User: The target is a fatty acid-binding protein from Protostomia.

Target sequence: MVEALVGTWKLESSENFDELLKELNVGFMVRKVATSSKPNVEISKNGDEWTIKTISLKTTESKFKIGEEFEEHKADGSKGKSTFTIDGDKLVQKSDNQGKEYFTTREVEGGKLKVTVKAGNVTCIRTYVKA

Starting binder: SKAEELLRIFYEAAKVYTMILQIARKEGKPEVVKYLEEIDKEIEKNVGEIEKFLENALEIVKDRPDLVEFIEEALKEAREAIAKANQ

The two are predicted to dock like this:
Amino acid sequence: MVEALVGTWKLESSENFDELLKELNVGFMVRKVATSSKPNVEISKNGDEWTIKTISLKTTESKFKIGEEFEEHKADGSKGKSTFTIDGDKLVQKSDNQGKEYFTTREVEGGKLKVTVKAGNVTCIRTYVKA
Amino acid sequence: SKAEELLRIFYEAAKVYTMILQIARKEGKPEVVKYLEEIDKEIEKNVGEIEKFLENALEIVKDRPDLVEFIEEALKEAREAIAKANQ
């Protein structure tokens, strides 16, 4: 059930995050801030509207409805288009970065939030525990 | 340690850089964004070349034991800083 995603989550581990950011053309200085950060992620739902809030140096917030494309504002001031869908127990996000499409899947596995991002040949896995 | 101190200073600089970049993009200042991106590339290049520079310096000063010792300590600190930055 995707409702299991709702809650406050704390970063526990990160695999290939710098590689992902390089694949997405994120600059060196921004990558150093991002890879040194241990953000909290708050996921909430109010009716059919979802909110995903990432709390770090700069707090970002995306509000969306399933199936509706929206403009996502990134922490480095860049922006792109994203659309969320549900695939079983997974919340799937299709994102565009300067014409390059990539996917983020969020699921609860073993009581932990597992966030998987696939861009090109890079797979990044970030795992969060309940805060 | 000196490596931890250097990483902390670098992280603070990276945070300031990131905030300025965010502001420049939000305010639609593409010439500032381009300048910041050029600086970013130079910083990345210089960080990657610190180890190479110190290794080359050891060969140049190999006949001066006092300078070799100094450079070997600097190289140890640089390698520690690079290793921590890549964690």
């Amino acid at each position: 059930m995707v409702e299991a995603l709702v809650g406050t989550w704390k970063l526990e581990s990160s695999e290939n995050f710098d590689e992902l950011l390089k694949e997405l053309n994120v600059g060196f200085m921004v990558r150093k801030v991002a890879t040194s950060s241990k953000p909290n992620v708050e996921i909430s739902k109010n009716g059919d509207e979802w909110t995903i809030k990432t709390i770090s140096l700069k707090t970002t917030e995306s509000k969306f409805k399933i199936g509706e494309e929206f403009e996502e504002h990134k922490a480095d001031g860049s922006k792109g288009k994203s659309t969320f869908t549900i695939d079983g127990d997974k919340l799937v996000q299709k994102s565009d970065n300067q014409g390059k499409e990539y996917f983020t899947t969020r699921e609860v596995e073993g009581g932990k939030l597992k966030v998987t991002v696939k861009a090109g040949n890079v797979t990044c896995i970030r795992t969060y525990v309940k805060a | 340690s000196k490596a931890e101190e250097l990483l902390r200073i670098f992280y603070e600089a990276a945070k300031v850089y990131t905030m300025i970049l965010q502001i420049a993009r939000k305010e639609g200042k593409p010439e500032v964004v381009k300048y910041l991106e050029e600086i970013d590339k130079e910083i990345e290049k210089n960080v990657g070349e610190i180890e190479k520079f110190l290794e080359n310096a050891l060969e140049i000063v190999k006949d001066r034991p006092d300078l070799v010792e100094f450079i070997e300590e600097a190289l140890k600190e640089a390698r520690e800083a690079i290793a921590k930055a890549n964690q």

Reply: All structures and binding effects here are computed, not measured, and may be mistaken.

User: Which way does binding move with the binder replacements Tyr17Met + Asp40Met + Ile43Val + Ala85Trp?

Reply: Tyr17 and Ile43 rest on target Met29, Ile43 also meets Phe28, and Asp40 hydrogen-bonds to the backbone of both. Ala85 grazes target Lys32. Predicted binding moves sharply downward, with no reliable pose. Losing Asp40's hydrogen bonds is a plausible cause, though it is not isolated. The starting binder remains the working design.

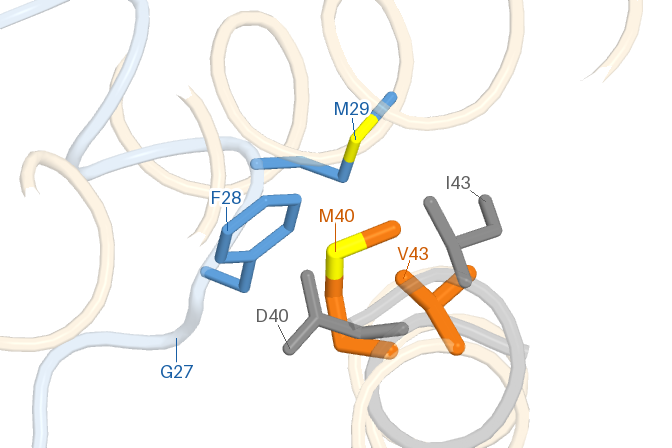
Asp40Met and Ile43Val overlaid on the earlier pose by target Gly27, Phe28 and Met29, with old side chains gray, new ones orange and target residues blue. Here and below, any dashes link polar atoms that lie close in one sampled model; only those that persist from model to model count as bonds in the text.

User: Is Leu21Arg + Gln22Arg + Arg25His + Glu44Val a stronger binder?

Reply: Leu21 and Gln22 lie by target Asp76, while Arg25 and Glu44 form salt bridges with target Asp76 and Arg31, respectively. No, it is predicted to be far weaker. No convincing complex emerges, perhaps because both bridging side chains are gone.

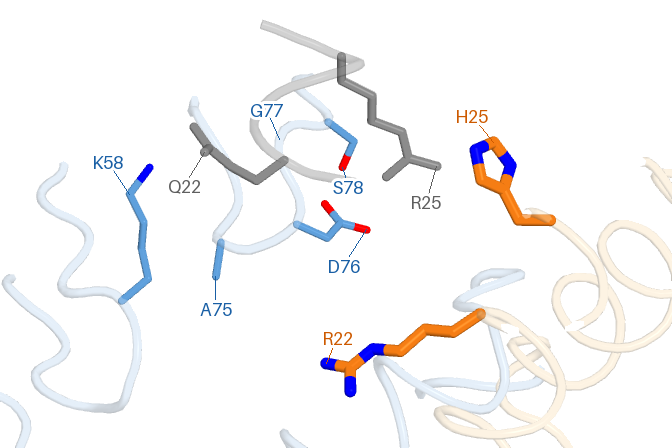
Gln22Arg and Arg25His overlaid on the earlier pose near target Lys58 and Ala75 through Ser78.

User: Is Lys26Glu an upgrade or a downgrade?

Reply: Lys26 has no steady target contact. The prediction is a sideways move, so the working design stays. Glu26 only brushes target Gly77, probably too lightly to matter, and binder Tyr11 loses contact with target Val33.

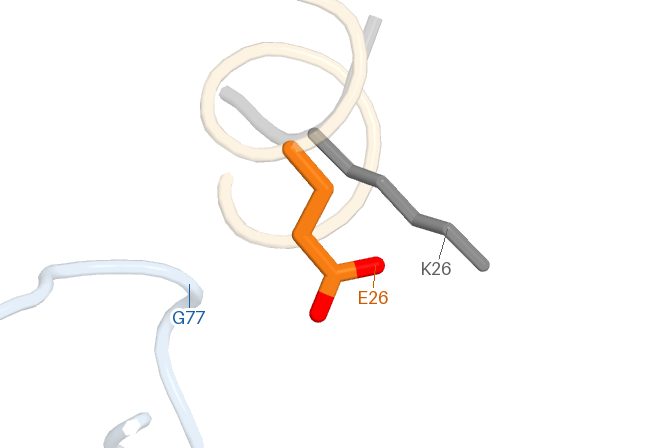
Lys26Glu beside target Gly77.

User: In which direction does Glu5Phe + Glu49Asp + Leu67Val + Arg79Glu take binding?

Reply: None of the original residues consistently touches the target. Modelled binding goes downward, and the variant is dropped. The new residues make no steady contact either, so the interface does not explain the loss.

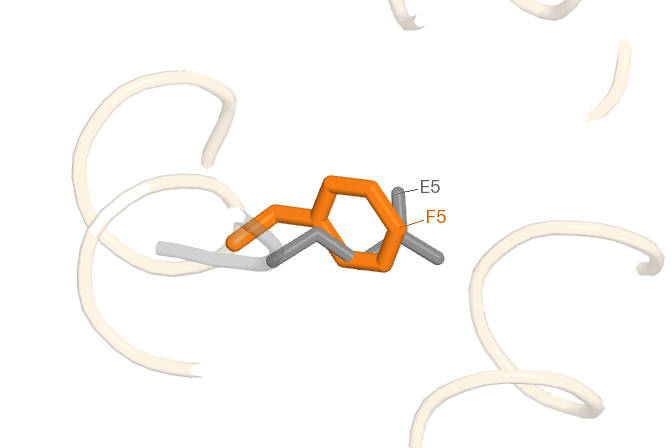
Glu5Phe, with no target residue close enough to draw.

User: Does Gln22Ile make a stronger binder?

Reply: Gln22 sits against the target's loop residues Asp76 and Gly77. Yes, predicted binding is stronger, and this becomes the working design. Ile22 keeps both contacts and adds target Lys58. Its branched hydrocarbon probably fits against the loop and the nonpolar stem of the lysine, with no amide to strip of water.

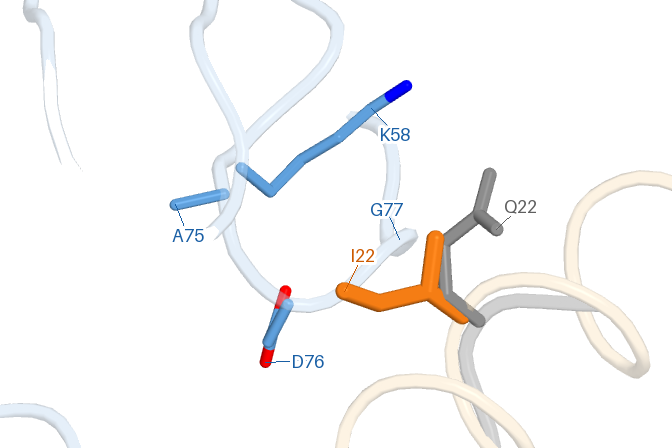
Gln22Ile among target Lys58, Ala75, Asp76 and Gly77.

User: Is Leu21Arg an upgrade or a downgrade on that design?

Reply: Leu21 lightly touches target Val30 and Asp76. It is a large predicted downgrade, without a dependable pose. Arginine might seem a good partner for Asp76, but this site may be too enclosed for a long, charged side chain.

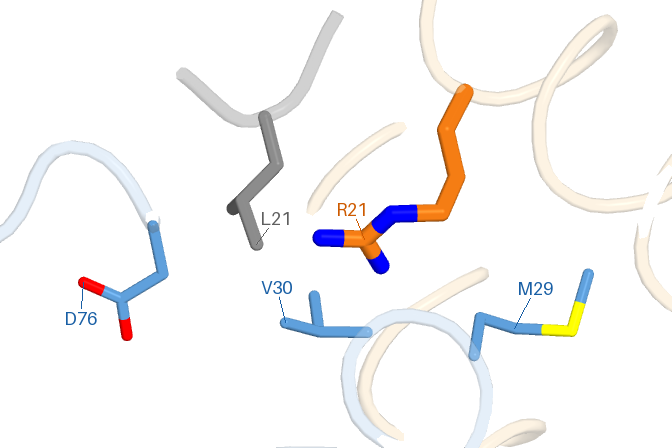
Leu21Arg overlaid on the earlier pose near target Met29, Val30 and Asp76.

User: How does binding shift with Tyr11Leu + Ala13Glu + Leu21Tyr + Glu44Leu?

Reply: Tyr11 grazes target Lys32, Ala13 target Met29, and Leu21 target Val30 and Asp76. Glu44 meets target Phe28 and pairs with Arg31. Computed binding falls steeply, and the variant cannot be placed with confidence. Losing Leu21 or the salt bridge could each contribute.

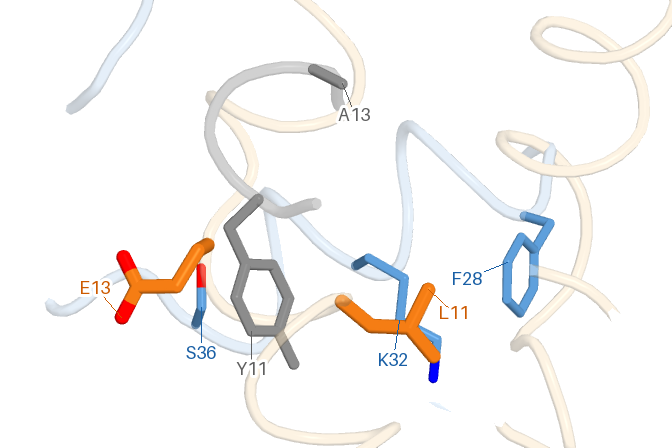
Ala13Glu and Tyr11Leu overlaid on the earlier pose by target Phe28, Lys32 and Ser36.

User: Is the Leu21Lys variant a stronger binder?

Reply: Leu21 again starts in light contact with target Val30 and Asp76. No, it is expected to be much weaker, and no clear binding mode appears. As with arginine, the nearby acid seems unable to compensate for replacing a hydrophobic residue with a positive one.

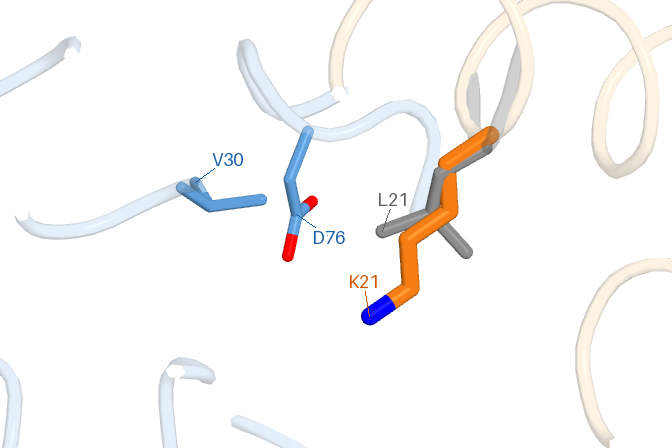
Leu21Lys near target Val30 and Asp76.

User: Would Arg25Met be an upgrade or a downgrade?

Reply: Arg25 forms a salt bridge with target Asp76, hydrogen-bonds to its backbone and leans on Gly77. The model gives a severe downgrade, with no trustworthy pose. Methionine is long but can supply neither polar interaction, which suggests that these anchor the binder to the loop.

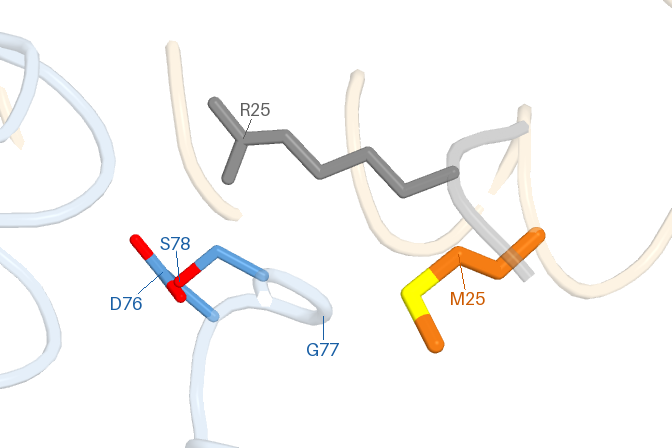
Arg25Met overlaid on the earlier pose beside target Asp76, Gly77 and Ser78.

User: Which way does Phe10Tyr + Ala14Phe + Lys15Glu + Ile22Met move binding?

Reply: Phe10 contacts target Phe28, Met29 and Lys32; Ala14 meets target Met29; Lys15 meets target Leu57; and Ile22 touches target Lys58, Asp76 and Gly77. Predicted binding deteriorates greatly. Phe14 takes over the former partners of Phe10, while Tyr10 has no steady contact. Glu15 touches target Val33 and Leu57, and Met22 loses Lys58. Bulk at position 14 may disturb the fit, although any of the replacements could contribute.

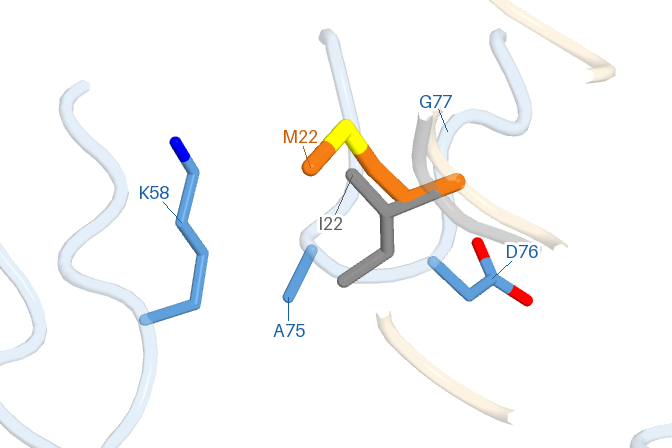
Ile22Met among target Lys58, Ala75, Asp76 and Gly77.

User: Does Ala14His alone bind more strongly?

Reply: Ala14 rests against target Met29. No, it is predicted to bind far more weakly, with no settled pose. The binder helix probably approaches too closely here to accommodate a ring, which also fits the variant containing Phe14.

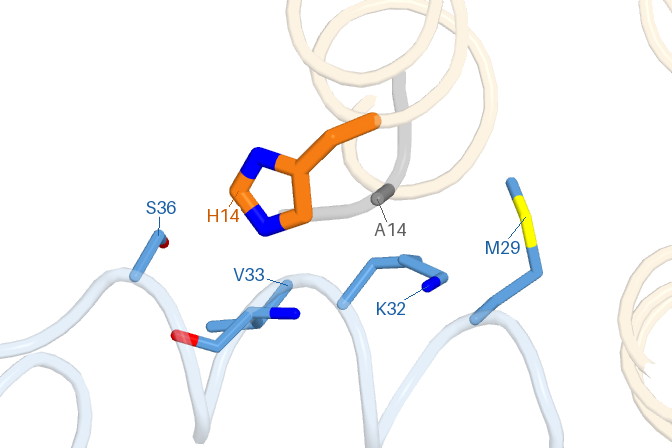
Ala14His overlaid on the earlier pose by target Met29, Lys32, Val33 and Ser36.

User: Is Leu21Gly a step up or down?

Reply: Leu21 only skims target Val30 and Asp76. This is a large step down in computed binding, and placement is uncertain. Glycine adds neither charge nor bulk, so those cannot explain every loss here. Leucine may support the binder's own helix and packing, making it more important than its light contacts suggest.

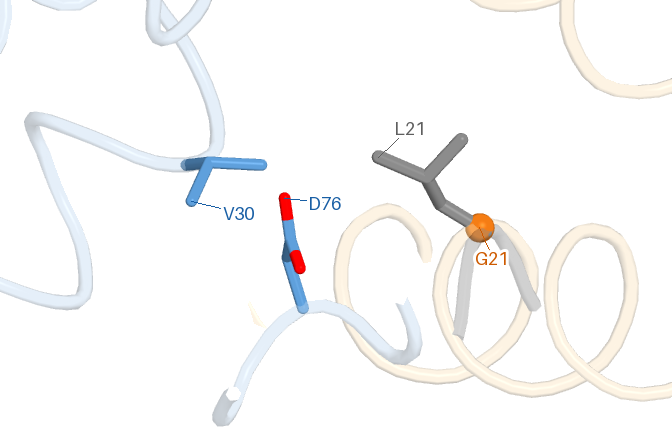
Leu21Gly near target Val30 and Asp76.

User: What direction does binding take with Lys15Phe + Tyr17Phe + Leu21Val + Ile43Leu?

Reply: Lys15 lies on target Leu57, Tyr17 on target Met29, and Ile43 on target Phe28 and Met29, while Leu21 brushes target Val30 and Asp76. The predicted direction is steeply downward, without a credible complex. Losing Leu21 is a reasonable suspect given the single replacements, but the others are not cleared.

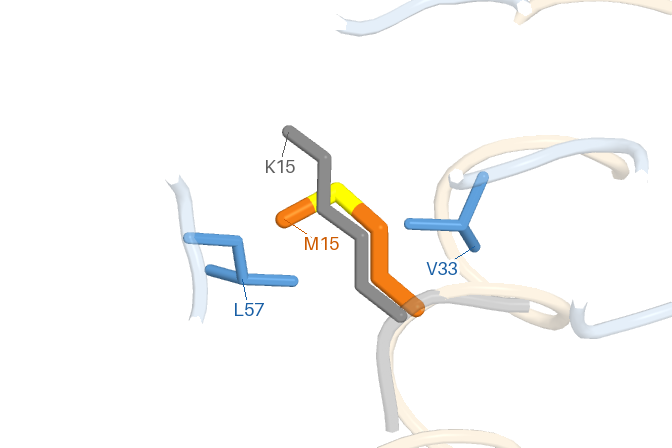
Lys15Met beside target Val33 and Leu57.

User: Before going further, is Lys15Met alone a stronger binder than the working design?

Reply: Lys15 contacts target Leu57. No, modelled binding is weaker. Met15 keeps that contact, and binder Asn86 gains a hydrogen bond to target Lys32, so the contacts do not explain the decline. Neither this variant nor the one containing Phe15 is carried forward.

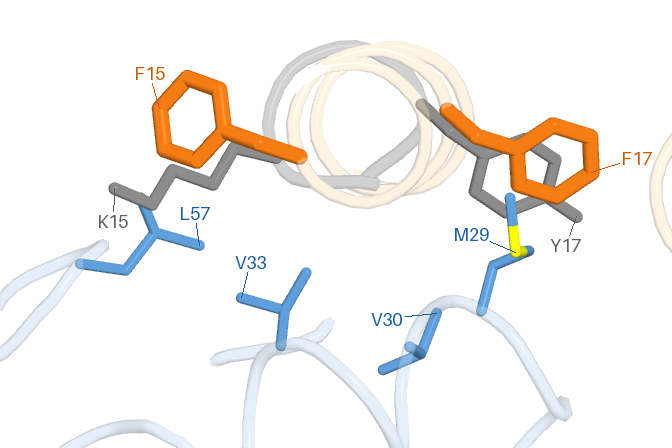
Lys15Phe and Tyr17Phe near target Met29, Val30, Val33 and Leu57.

User: Is Glu49Leu an upgrade or a downgrade?

Reply: Glu49 makes no lasting contact with the target. It is a predicted upgrade and joins Gln22Ile in the working design. Leu49 has no steady contact either, so any benefit is presumably indirect, perhaps through stabilizing the binder's helix.

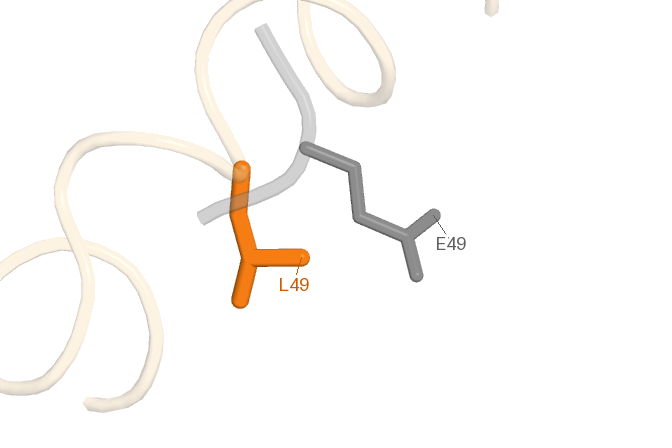
Glu49Leu, with the old binder overlaid on the new pose and no target residue close enough to draw.

User: Does Tyr11Asp move binding upward or downward?

Reply: In the working design, Tyr11 rests on target Ser36. Expected binding moves downward, so tyrosine stays. Asp11 merely grazes target Lys32. Binder Tyr17 and Arg25 lose target Val30 and Ser78, respectively, although binder Val47 gains target Phe28. A short acid probably cannot cover the target helix as the ring does.

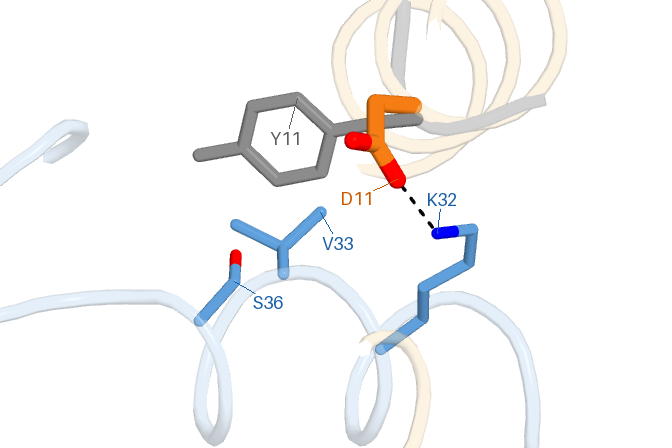
Tyr11Asp by target Lys32, Val33 and Ser36.

User: Is Phe10Ile + Ala13Gly + Tyr17Phe + Ile71Thr a stronger binder?

Reply: Phe10 touches target Phe28, Met29 and Lys32, Ala13 skims target Met29, and Tyr17 lies on target Met29 and Val30. Ile71 has no steady contact. Yes, it is predicted to be stronger and becomes the working design. Ile10 keeps only Lys32, while the other replacements leave their contacts unchanged. Binder Thr18, Val47 and Ile50 gain target Val33, Phe28 and Met29, respectively. Smaller side chains may let the helices settle closer, but no single replacement can take the credit.

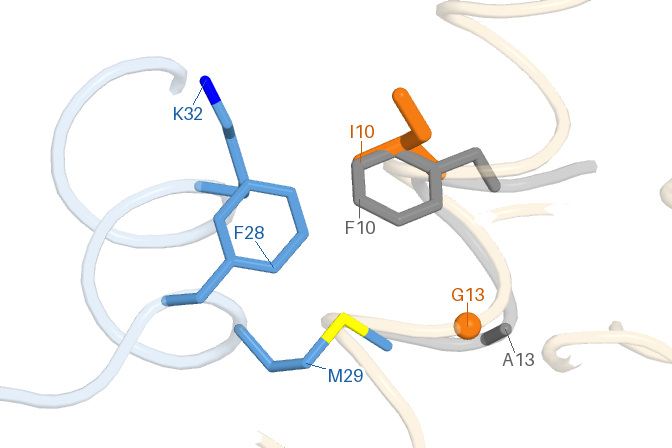
Phe10Ile and Ala13Gly near target Phe28, Met29 and Lys32.

User: Is Glu12Arg + Phe17Tyr + Lys26Ala + Arg79Glu an upgrade or a downgrade?

Reply: Phe17 contacts target Met29 and Val30, and Lys26 sits near the like charge of target Lys58. Glu12 and Arg79 have no steady contact. It is a major predicted downgrade and is not kept. Tyr17 retains only Met29, and the other new residues make no steady contact. Binder Ile10 loses target Lys32, Ile22 loses target Ala75, and Thr18 shifts from target Val33 to Val30. The restored hydroxyl may disturb a snug nonpolar fit, though its effect is not isolated.

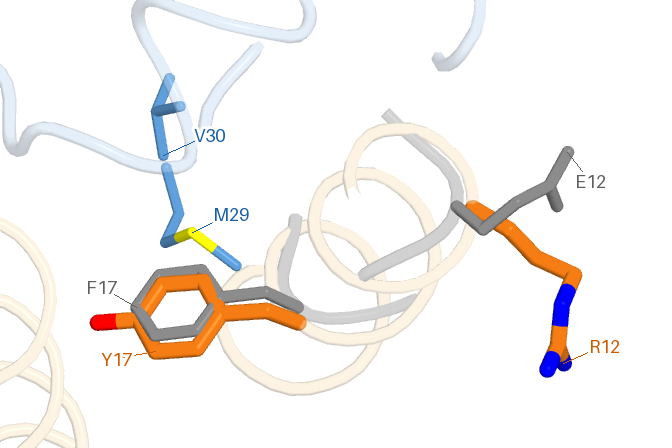
Phe17Tyr and Glu12Arg, shown with target Met29 and Val30.

User: Which design comes out best overall?

Reply: It carries Phe10Ile + Ala13Gly + Tyr17Phe + Gln22Ile + Glu49Leu + Ile71Thr and is predicted to bind far better than the start, with a confidently modelled interface.

Final binder: SKAEELLRIIYEGAKVFTMILIIARKEGKPEVVKYLEEIDKEIEKNVGLIEKFLENALEIVKDRPDLVEFTEEALKEAREAIAKANQ

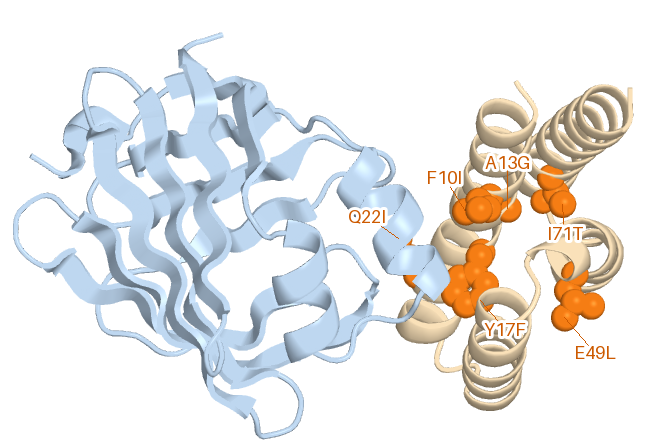
The final complex, with the target pale blue, the binder pale orange and side chains that differ from the start as orange spheres.

User: What does this target want from a binder?

Reply: The predictions favor close, largely nonpolar packing around target Phe28, Met29, Val30 and Val33, supplied by binder Ala14, Phe17, Thr18, Ile43, Val47 and Ile50. Binder Tyr11 extends that cover to target Ser36, and a branched hydrophobic residue at binder position 22 suits the target loops at Lys58 and Ala75 through Gly77.

Polar anchors flank this patch. Binder Arg25 pairs with target Asp76, binder Asp40 accepts hydrogen bonds from the target backbone at Phe28 and Met29, and binder Glu44 pairs with target Arg31. Of these, only Arg25 has the support of a single replacement.

On the binder, the predictions favor keeping Leu21 despite its light contacts, and prefer lysine to methionine at 15 and leucine to glutamate at 49. They argue against a ring at 14, a short acid at 11 and giving up the arginine at 25.